Student: How does a binder grip a surface where greasy side chains lie among acidic ones? It has to cover the first kind without stranding the second away from water.

The target is a DUF3253 domain-containing protein from Maricaulaceae: MSEDVIETAILSLVEQRGPDKSICPSEAAREVFPEDFQSRMRHVRNAAIHLARQGKIVILRKGKPVDPENFKGVYRLAKAPEASAPEGDG

The starting nanobody is: QLQLVESGGGLVQAGGSMRLSCAASGSISGYLMGWHRQAPGKQRELVAAIASDVTYYDDSVKGRFTISRDNTKNTVYLQMNSLKVEDTAVYYCARGGPSSPDNPYYWGQGTQVTVSS

Computed backbone of the complex, before any changes:
Amino acid sequence: MSEDVIETAILSLVEQRGPDKSICPSEAAREVFPEDFQSRMRHVRNAAIHLARQGKIVILRKGKPVDPENFKGVYRLAKAPEASAPEGDG
Amino acid sequence: QLQLVESGGGLVQAGGSMRLSCAASGSISGYLMGWHRQAPGKQRELVAAIASDVTYYDDSVKGRFTISRDNTKNTVYLQMNSLKVEDTAVYYCARGGPSSPDNPYYWGQGTQVTVSS
Repeated sequence: MSEDVIETAILSLVEQRGPDKSICPSEAAREVFPEDFQSRMRHVRNAAIHLARQGKIVILRKGKPVDPENFKGVYRLAKAPEASAPEGDG
Repeated sequence: QLQLVESGGGLVQAGGSMRLSCAASGSISGYLMGWHRQAPGKQRELVAAIASDVTYYDDSVKGRFTISRDNTKNTVYLQMNSLKVEDTAVYYCARGGPSSPDNPYYWGQGTQVTVSS
């Protein structure tokens, strides 16, 4: 199984961007393949799905999490919510 | 302004080995570092990349090339073994992600590798 440097790029970018913001998938492609990113967008999608299955990121459409097994169209990527902390601790 | 300087290129016979070095004028820790190459008449392509403990190799070089880095020397290496004529190219070092407004993508000037039959 080849190592997937795209997954590493996605994780680094969502961490840098922070929990309240998202990235465009093309940002991850551009980090790894700056001169051929468009042909790599399918690989980015596959990497994102793999990471979302592991709970490491969330795939968003129109700001809302979607099922990584079943989504179409424009999407964004974000850091997964903290699993150990209840939202809104209040 | 980060500067990347490649060295170690030259002429080598097919089947031979060569090690490229890329010295950075600043930190490479935490960044995606890559070796790219541009053969005559072809688009520049990523050959190998390293980020943290993860490596990537193009299928054409898997098993023959090894990327490594020394963060204390801000240097990235490409060990090239079992060289083929098709490996002839200008090899470029790059520092990529994670990108931010203050950390753009940087390229070296390139070093020529010529593999003769």

Tutor: Every effect on binding here is a prediction from computer-built structures, with nothing measured. Numbering runs sequentially along each chain, without an antibody scheme. Each round is compared with the reference, the best design so far.

Student: What does Ser52Arg do in the binder's CDR2 loop? The serine has no lasting contact with the target.

Tutor: It is predicted to diminish binding sharply, and no reliable pose emerges. Even an idle position may lack room for a long, charged side chain.

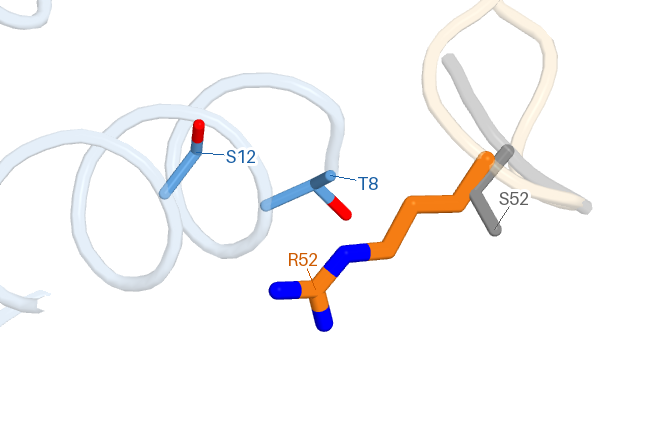
Ser52Arg is shown with the old side chain gray, the new one orange, and target Thr8 and Ser12 blue. In every panel, a dashed line is a polar contact in that particular model; a bond that most other predictions lack is treated as absent in the text.

Student: How about Ala51Thr with Gly97Arg? Ala51 in CDR2 grazes target Val5 and Thr8, while the backbone of Gly97 in CDR3 hydrogen-bonds to target Glu31.

Tutor: The modelled interaction gets much weaker, with no dependable placement. Both mutations add bulk, so either could crowd the interface.

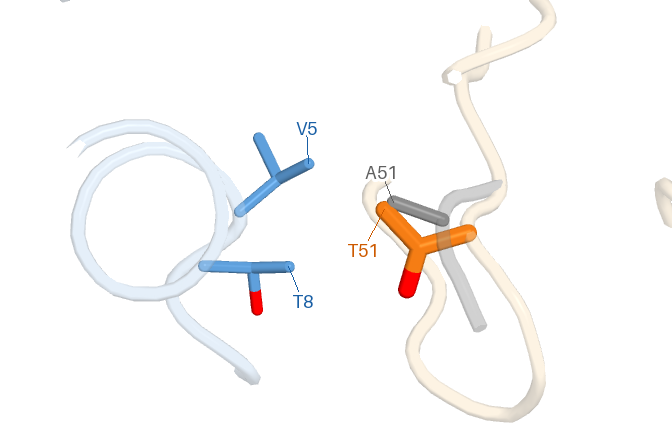
Ala51Thr is overlaid on the reference pose beside target Val5 and Thr8.

Student: Leu32 in CDR1 rests against target Val32. What happens with Leu32Arg?

Tutor: Predicted binding falls steeply. The new contacts are uncertain, but a charge probably makes a poor partner for valine's hydrocarbon.

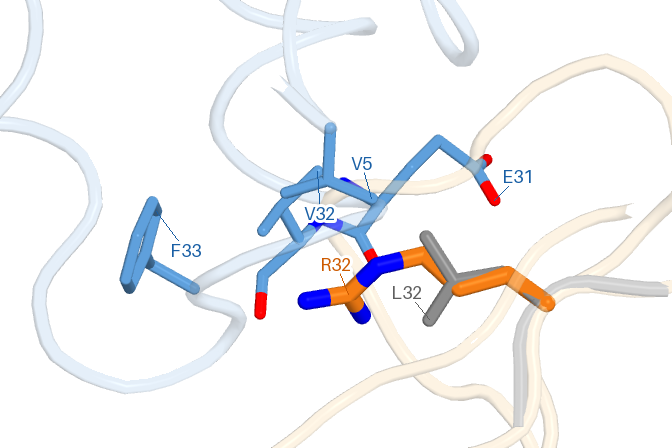
Leu32Arg is overlaid on the reference pose near target Val5, Glu31, Val32 and Phe33.

Student: And the opposite charge facing that valine, Leu32Asp?

Tutor: This too is predicted to diminish binding greatly, leaving the pose unresolved. Since both charges fare badly, the position seems to prefer a nonpolar side chain.

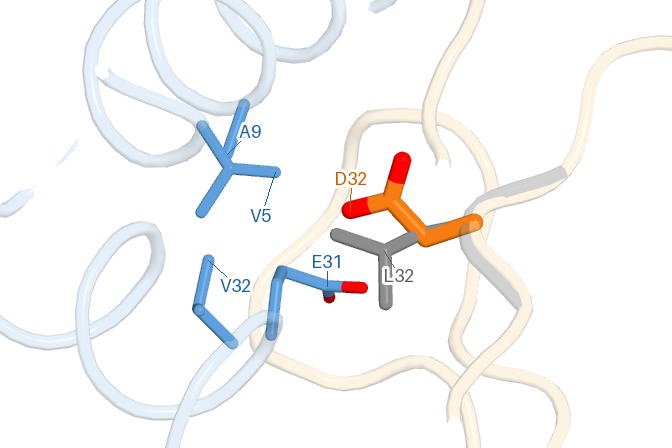
Leu32Asp is overlaid on the reference pose near target Val5, Ala9, Glu31 and Val32.

Student: Suppose Leu32Thr comes with Ser99Tyr. Ser99 in CDR3 hydrogen-bonds to target Gln16 and Glu31 through its backbone, and to Glu31 through its hydroxyl.

Tutor: The modelled interaction becomes far weaker, without a clear pose. Threonine may cover target Val32 poorly, or tyrosine may not fit the loop.

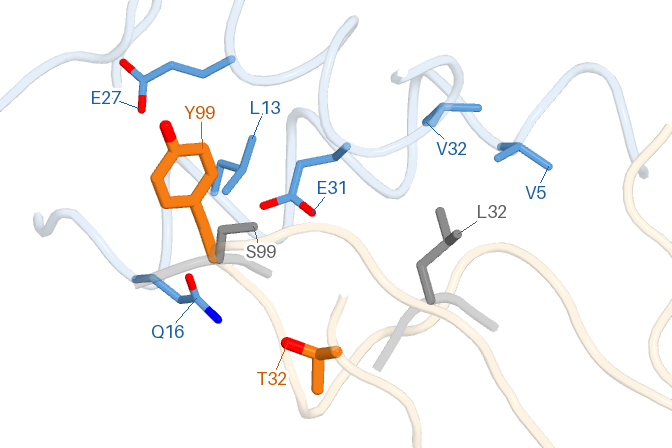
Ser99Tyr and Leu32Thr appear with target residues including Gln16, Glu31 and Val32.

Student: What of Val54Phe with Gly97Tyr? Val54 in CDR2 lies against target Asp4 and Val5, and Gly97 has its backbone bond to target Glu31.

Tutor: Together they are predicted to diminish binding severely. No trustworthy arrangement appears, perhaps because one or both rings need more space than the site offers.

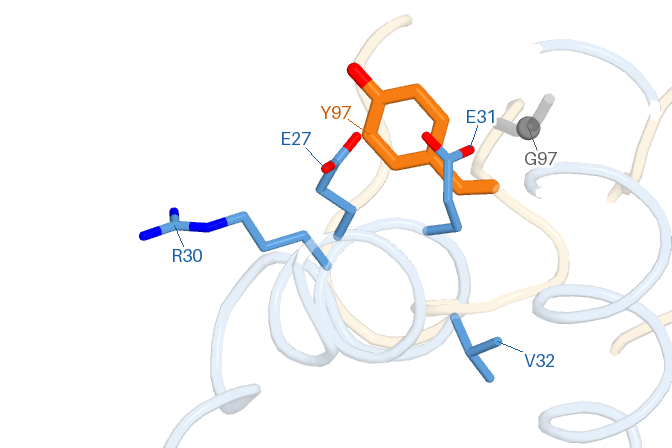
Gly97Tyr is overlaid on the reference pose near target Glu27, Arg30, Glu31 and Val32.

Student: Within CDR3, Ser100 brushes target Gln16, while Tyr105 lies against target Glu31 and Pro34 and hydrogen-bonds to the Glu31 backbone. What do Ser100Arg and Tyr105Leu do?

Tutor: The modelled interaction gets much weaker and the pose becomes doubtful. Leucine cannot supply tyrosine's hydrogen bond, a plausible cause, although the arginine may contribute.

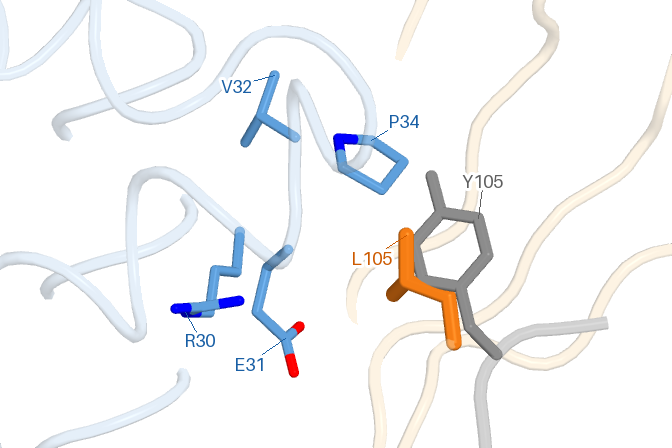
Tyr105Leu appears with target Arg30, Glu31, Val32 and Pro34.

Student: Tyr56 in CDR2 touches target Val5 and Phe33. How does Tyr56His fare?

Tutor: It is predicted to diminish binding, less drastically than the earlier mutations. Its placement is uncertain, but a smaller, more polar ring probably covers those hydrophobic residues less well.

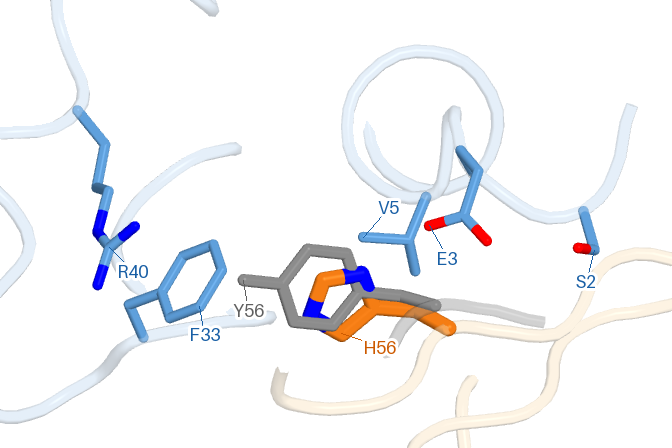
Tyr56His appears with target residues including Val5, Phe33 and Arg40.

Student: Gly97Leu with Tyr105Pro changes two residues that hydrogen-bond to target Glu31. What follows?

Tutor: A far weaker modelled interaction, with no settled pose. Proline removes the aromatic ring and constrains the backbone, while leucine takes away glycine's freedom. Either could distort CDR3.

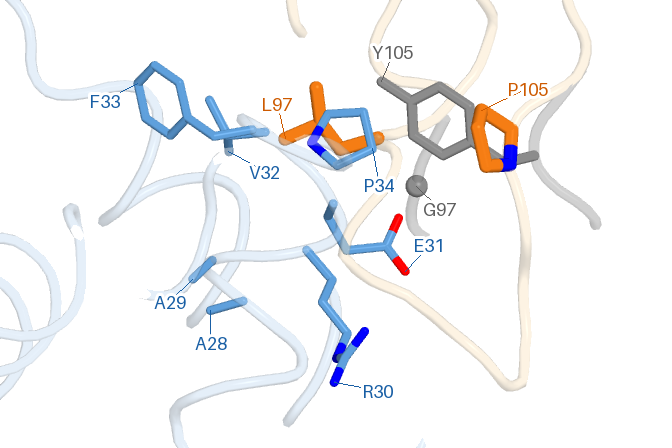
Gly97Leu and Tyr105Pro are overlaid on the reference pose along target Ala28 through Pro34.

Student: What if Tyr56Leu replaces the ring against target Val5 and Phe33?

Tutor: The modelled interaction gets weaker, and its geometry is unclear. Leucine is hydrophobic, so greasiness alone appears insufficient, and tyrosine's reach or shape may matter.

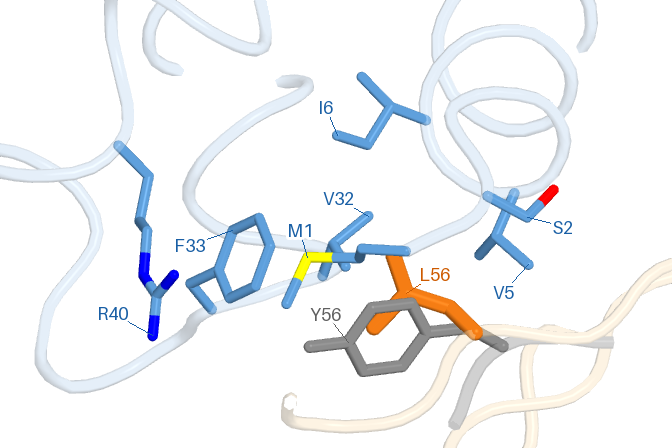
Tyr56Leu appears with target residues including Val5, Ile6, Val32 and Phe33.

Student: Consider Leu32Phe with Val54His, at the contacts with target Val32 and with target Asp4 and Val5, respectively.

Tutor: The pair is predicted to diminish binding greatly, and gives no reliable pose. Phenylalanine may be too bulky or histidine too polar, but their effects cannot be separated.

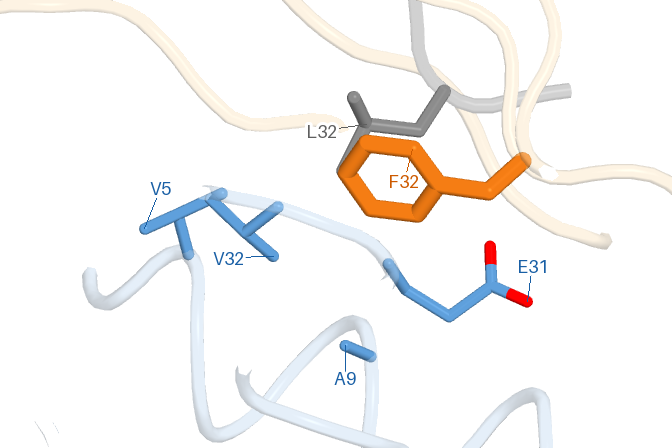
Leu32Phe appears with target Val5, Ala9, Glu31 and Val32.

Student: And Leu32Tyr with Tyr56Arg? Between them, the old residues cover target Val32, Val5 and Phe33.

Tutor: The modelled interaction weakens sharply, leaving the contacts unknown. Extra bulk at one position and charge at the other could each disturb that hydrophobic patch.

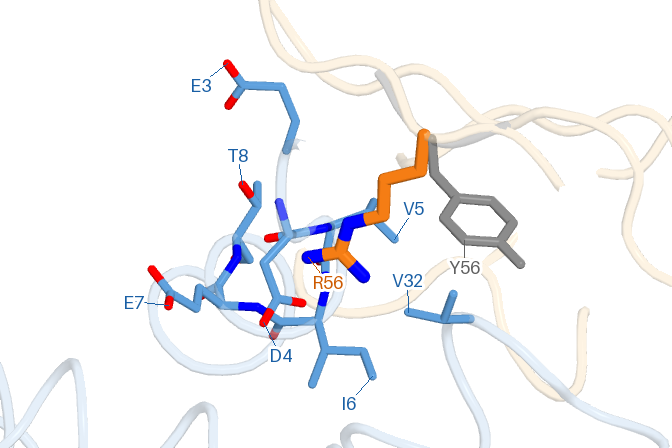
Tyr56Arg is overlaid on the reference pose near target Glu3 through Thr8 and Val32.

Student: The reference is still the starting design. What does Ser99Glu do, given serine's hydrogen bonds to target Gln16 and Glu31?

Tutor: It is predicted to boost binding, and this variant becomes the reference. Glu99 itself holds no steady contact. Elsewhere, binder His36 gains packing and a hydrogen bond with target Glu35, and binder Pro98 meets target Leu13. The benefit may be indirect, through a subtle resettling of the interface.

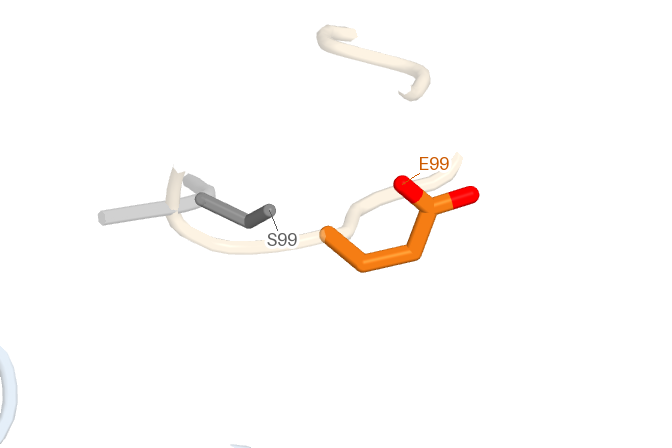
Ser99Glu is shown with the old binder laid onto the new pose and no target residue close enough to draw.

Student: With Glu99 in place, what about Tyr105Lys, at the contact with target Glu31 and Pro34?

Tutor: The modelled interaction gets far weaker, with no convincing pose. A positive charge near glutamate sounds attractive, but apparently cannot replace the ring's packing and the hydroxyl's bond.

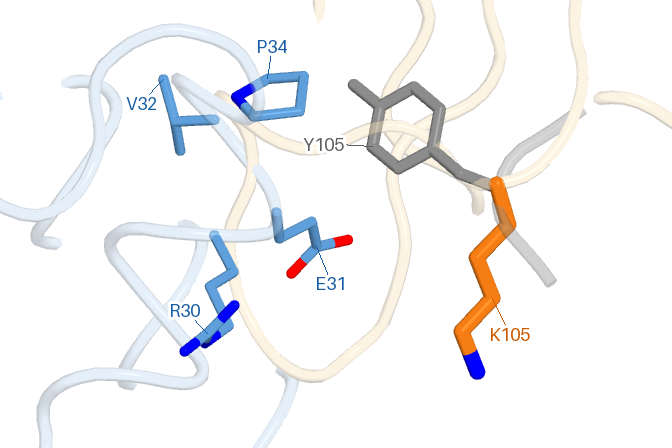
Tyr105Lys is overlaid on the reference pose near target Arg30, Glu31, Val32 and Pro34.

Student: In this reference, binder Gly97 only skims target Glu31. How does Gly97Asn do?

Tutor: It is predicted to diminish binding heavily, and the pose is unresolved. Tight space or a backbone shape that needs glycine would explain this, and would fit the paired mutations here too.

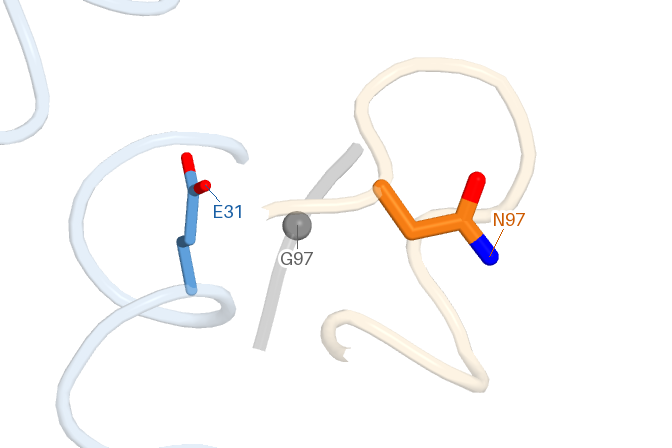
Gly97Asn appears beside target Glu31.

Student: Binder Ala51 now sits against target Thr8, and binder Pro98 against target Leu13 and Gln16. What comes of Ala51Leu with Pro98Leu?

Tutor: The modelled interaction gets stronger, so both enter the reference. Leu51 touches target Thr8 and Ala9. Leu98 contacts target Ser12, Leu13 and Glu31, and its backbone hydrogen-bonds to Glu31. Leu51 may fill spare space, and replacing proline frees a backbone NH, but neither mutation can take the credit alone.

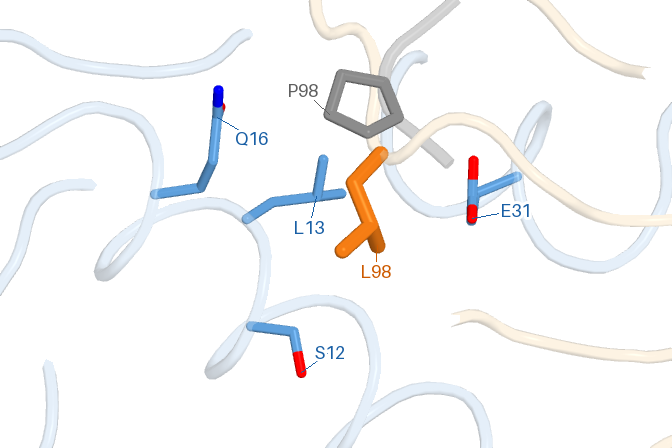
Pro98Leu appears with target Ser12, Leu13, Gln16 and Glu31.

Student: What if Leu98Lys replaces that leucine against target Ser12, Leu13 and Glu31?

Tutor: That is predicted to boost binding, and lysine is carried forward. Lys98 keeps the backbone bond to target Glu31 and now leans on target Gln16. Its charge may suit the acidic surroundings, though no salt bridge appears, so the contacts don't fully explain the gain.

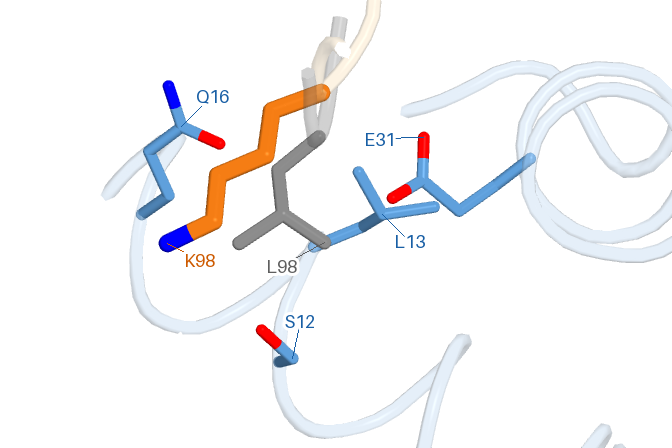
Leu98Lys appears with target Ser12, Leu13, Gln16 and Glu31.

Student: Tyr56Phe removes just the hydroxyl from the ring touching target Val5 and Phe33. What is the result?

Tutor: The modelled interaction gets much weaker, so tyrosine stays. Phe56 touches the same residues, but the binder shifts. Its framework residues Gln43, Glu45 and Leu46 gain contacts with target Asp36, while its His36 loses target Glu35 and its Leu51 loses target Ala9. As histidine and leucine also fall short, the whole tyrosine may help set the pose, although its hydroxyl has no evident target partner.

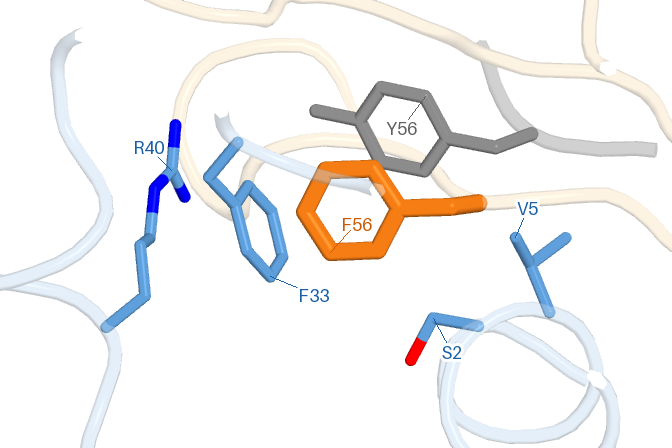
Tyr56Phe appears with target Ser2, Val5, Phe33 and Arg40.

Student: Which design ranks highest overall?

Tutor: The one carrying Ala51Leu, Pro98Lys and Ser99Glu, whose modelled interaction is far stronger than the starting design's.

Its sequence is: QLQLVESGGGLVQAGGSMRLSCAASGSISGYLMGWHRQAPGKQRELVAAILSDVTYYDDSVKGRFTISRDNTKNTVYLQMNSLKVEDTAVYYCARGGKESPDNPYYWGQGTQVTVSS

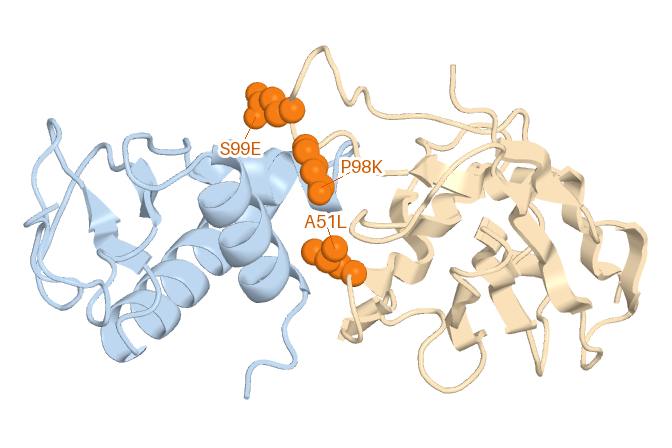
The final complex shows the target in pale blue and the binder in pale orange, with side chains that differ from the start as orange spheres.

Student: So what does this target want from a binder?

Tutor: The predictions favor hydrophobic cover for target Val5, Val32 and Phe33, supplied by binder Leu32, Leu46, Val54 and Tyr56, with Leu51 over target Thr8 and Ala9. Binder His36, Tyr105 and Trp107 surround target Pro34.

The acidic residues get polar partners. Target Glu31 takes hydrogen bonds from binder Tyr105 and the backbones of Gly97 and Lys98. Target Glu35 forms a salt bridge with binder Arg44 and hydrogen bonds with His36 and Gln43, though no round varies these framework positions. Binder Glu99 is favored despite ending up against the like charge of target Glu27.

The predictions argue for keeping glycine at binder position 97 and tyrosines at 56 and 105, and for avoiding arginine at 52 or a charge at 32.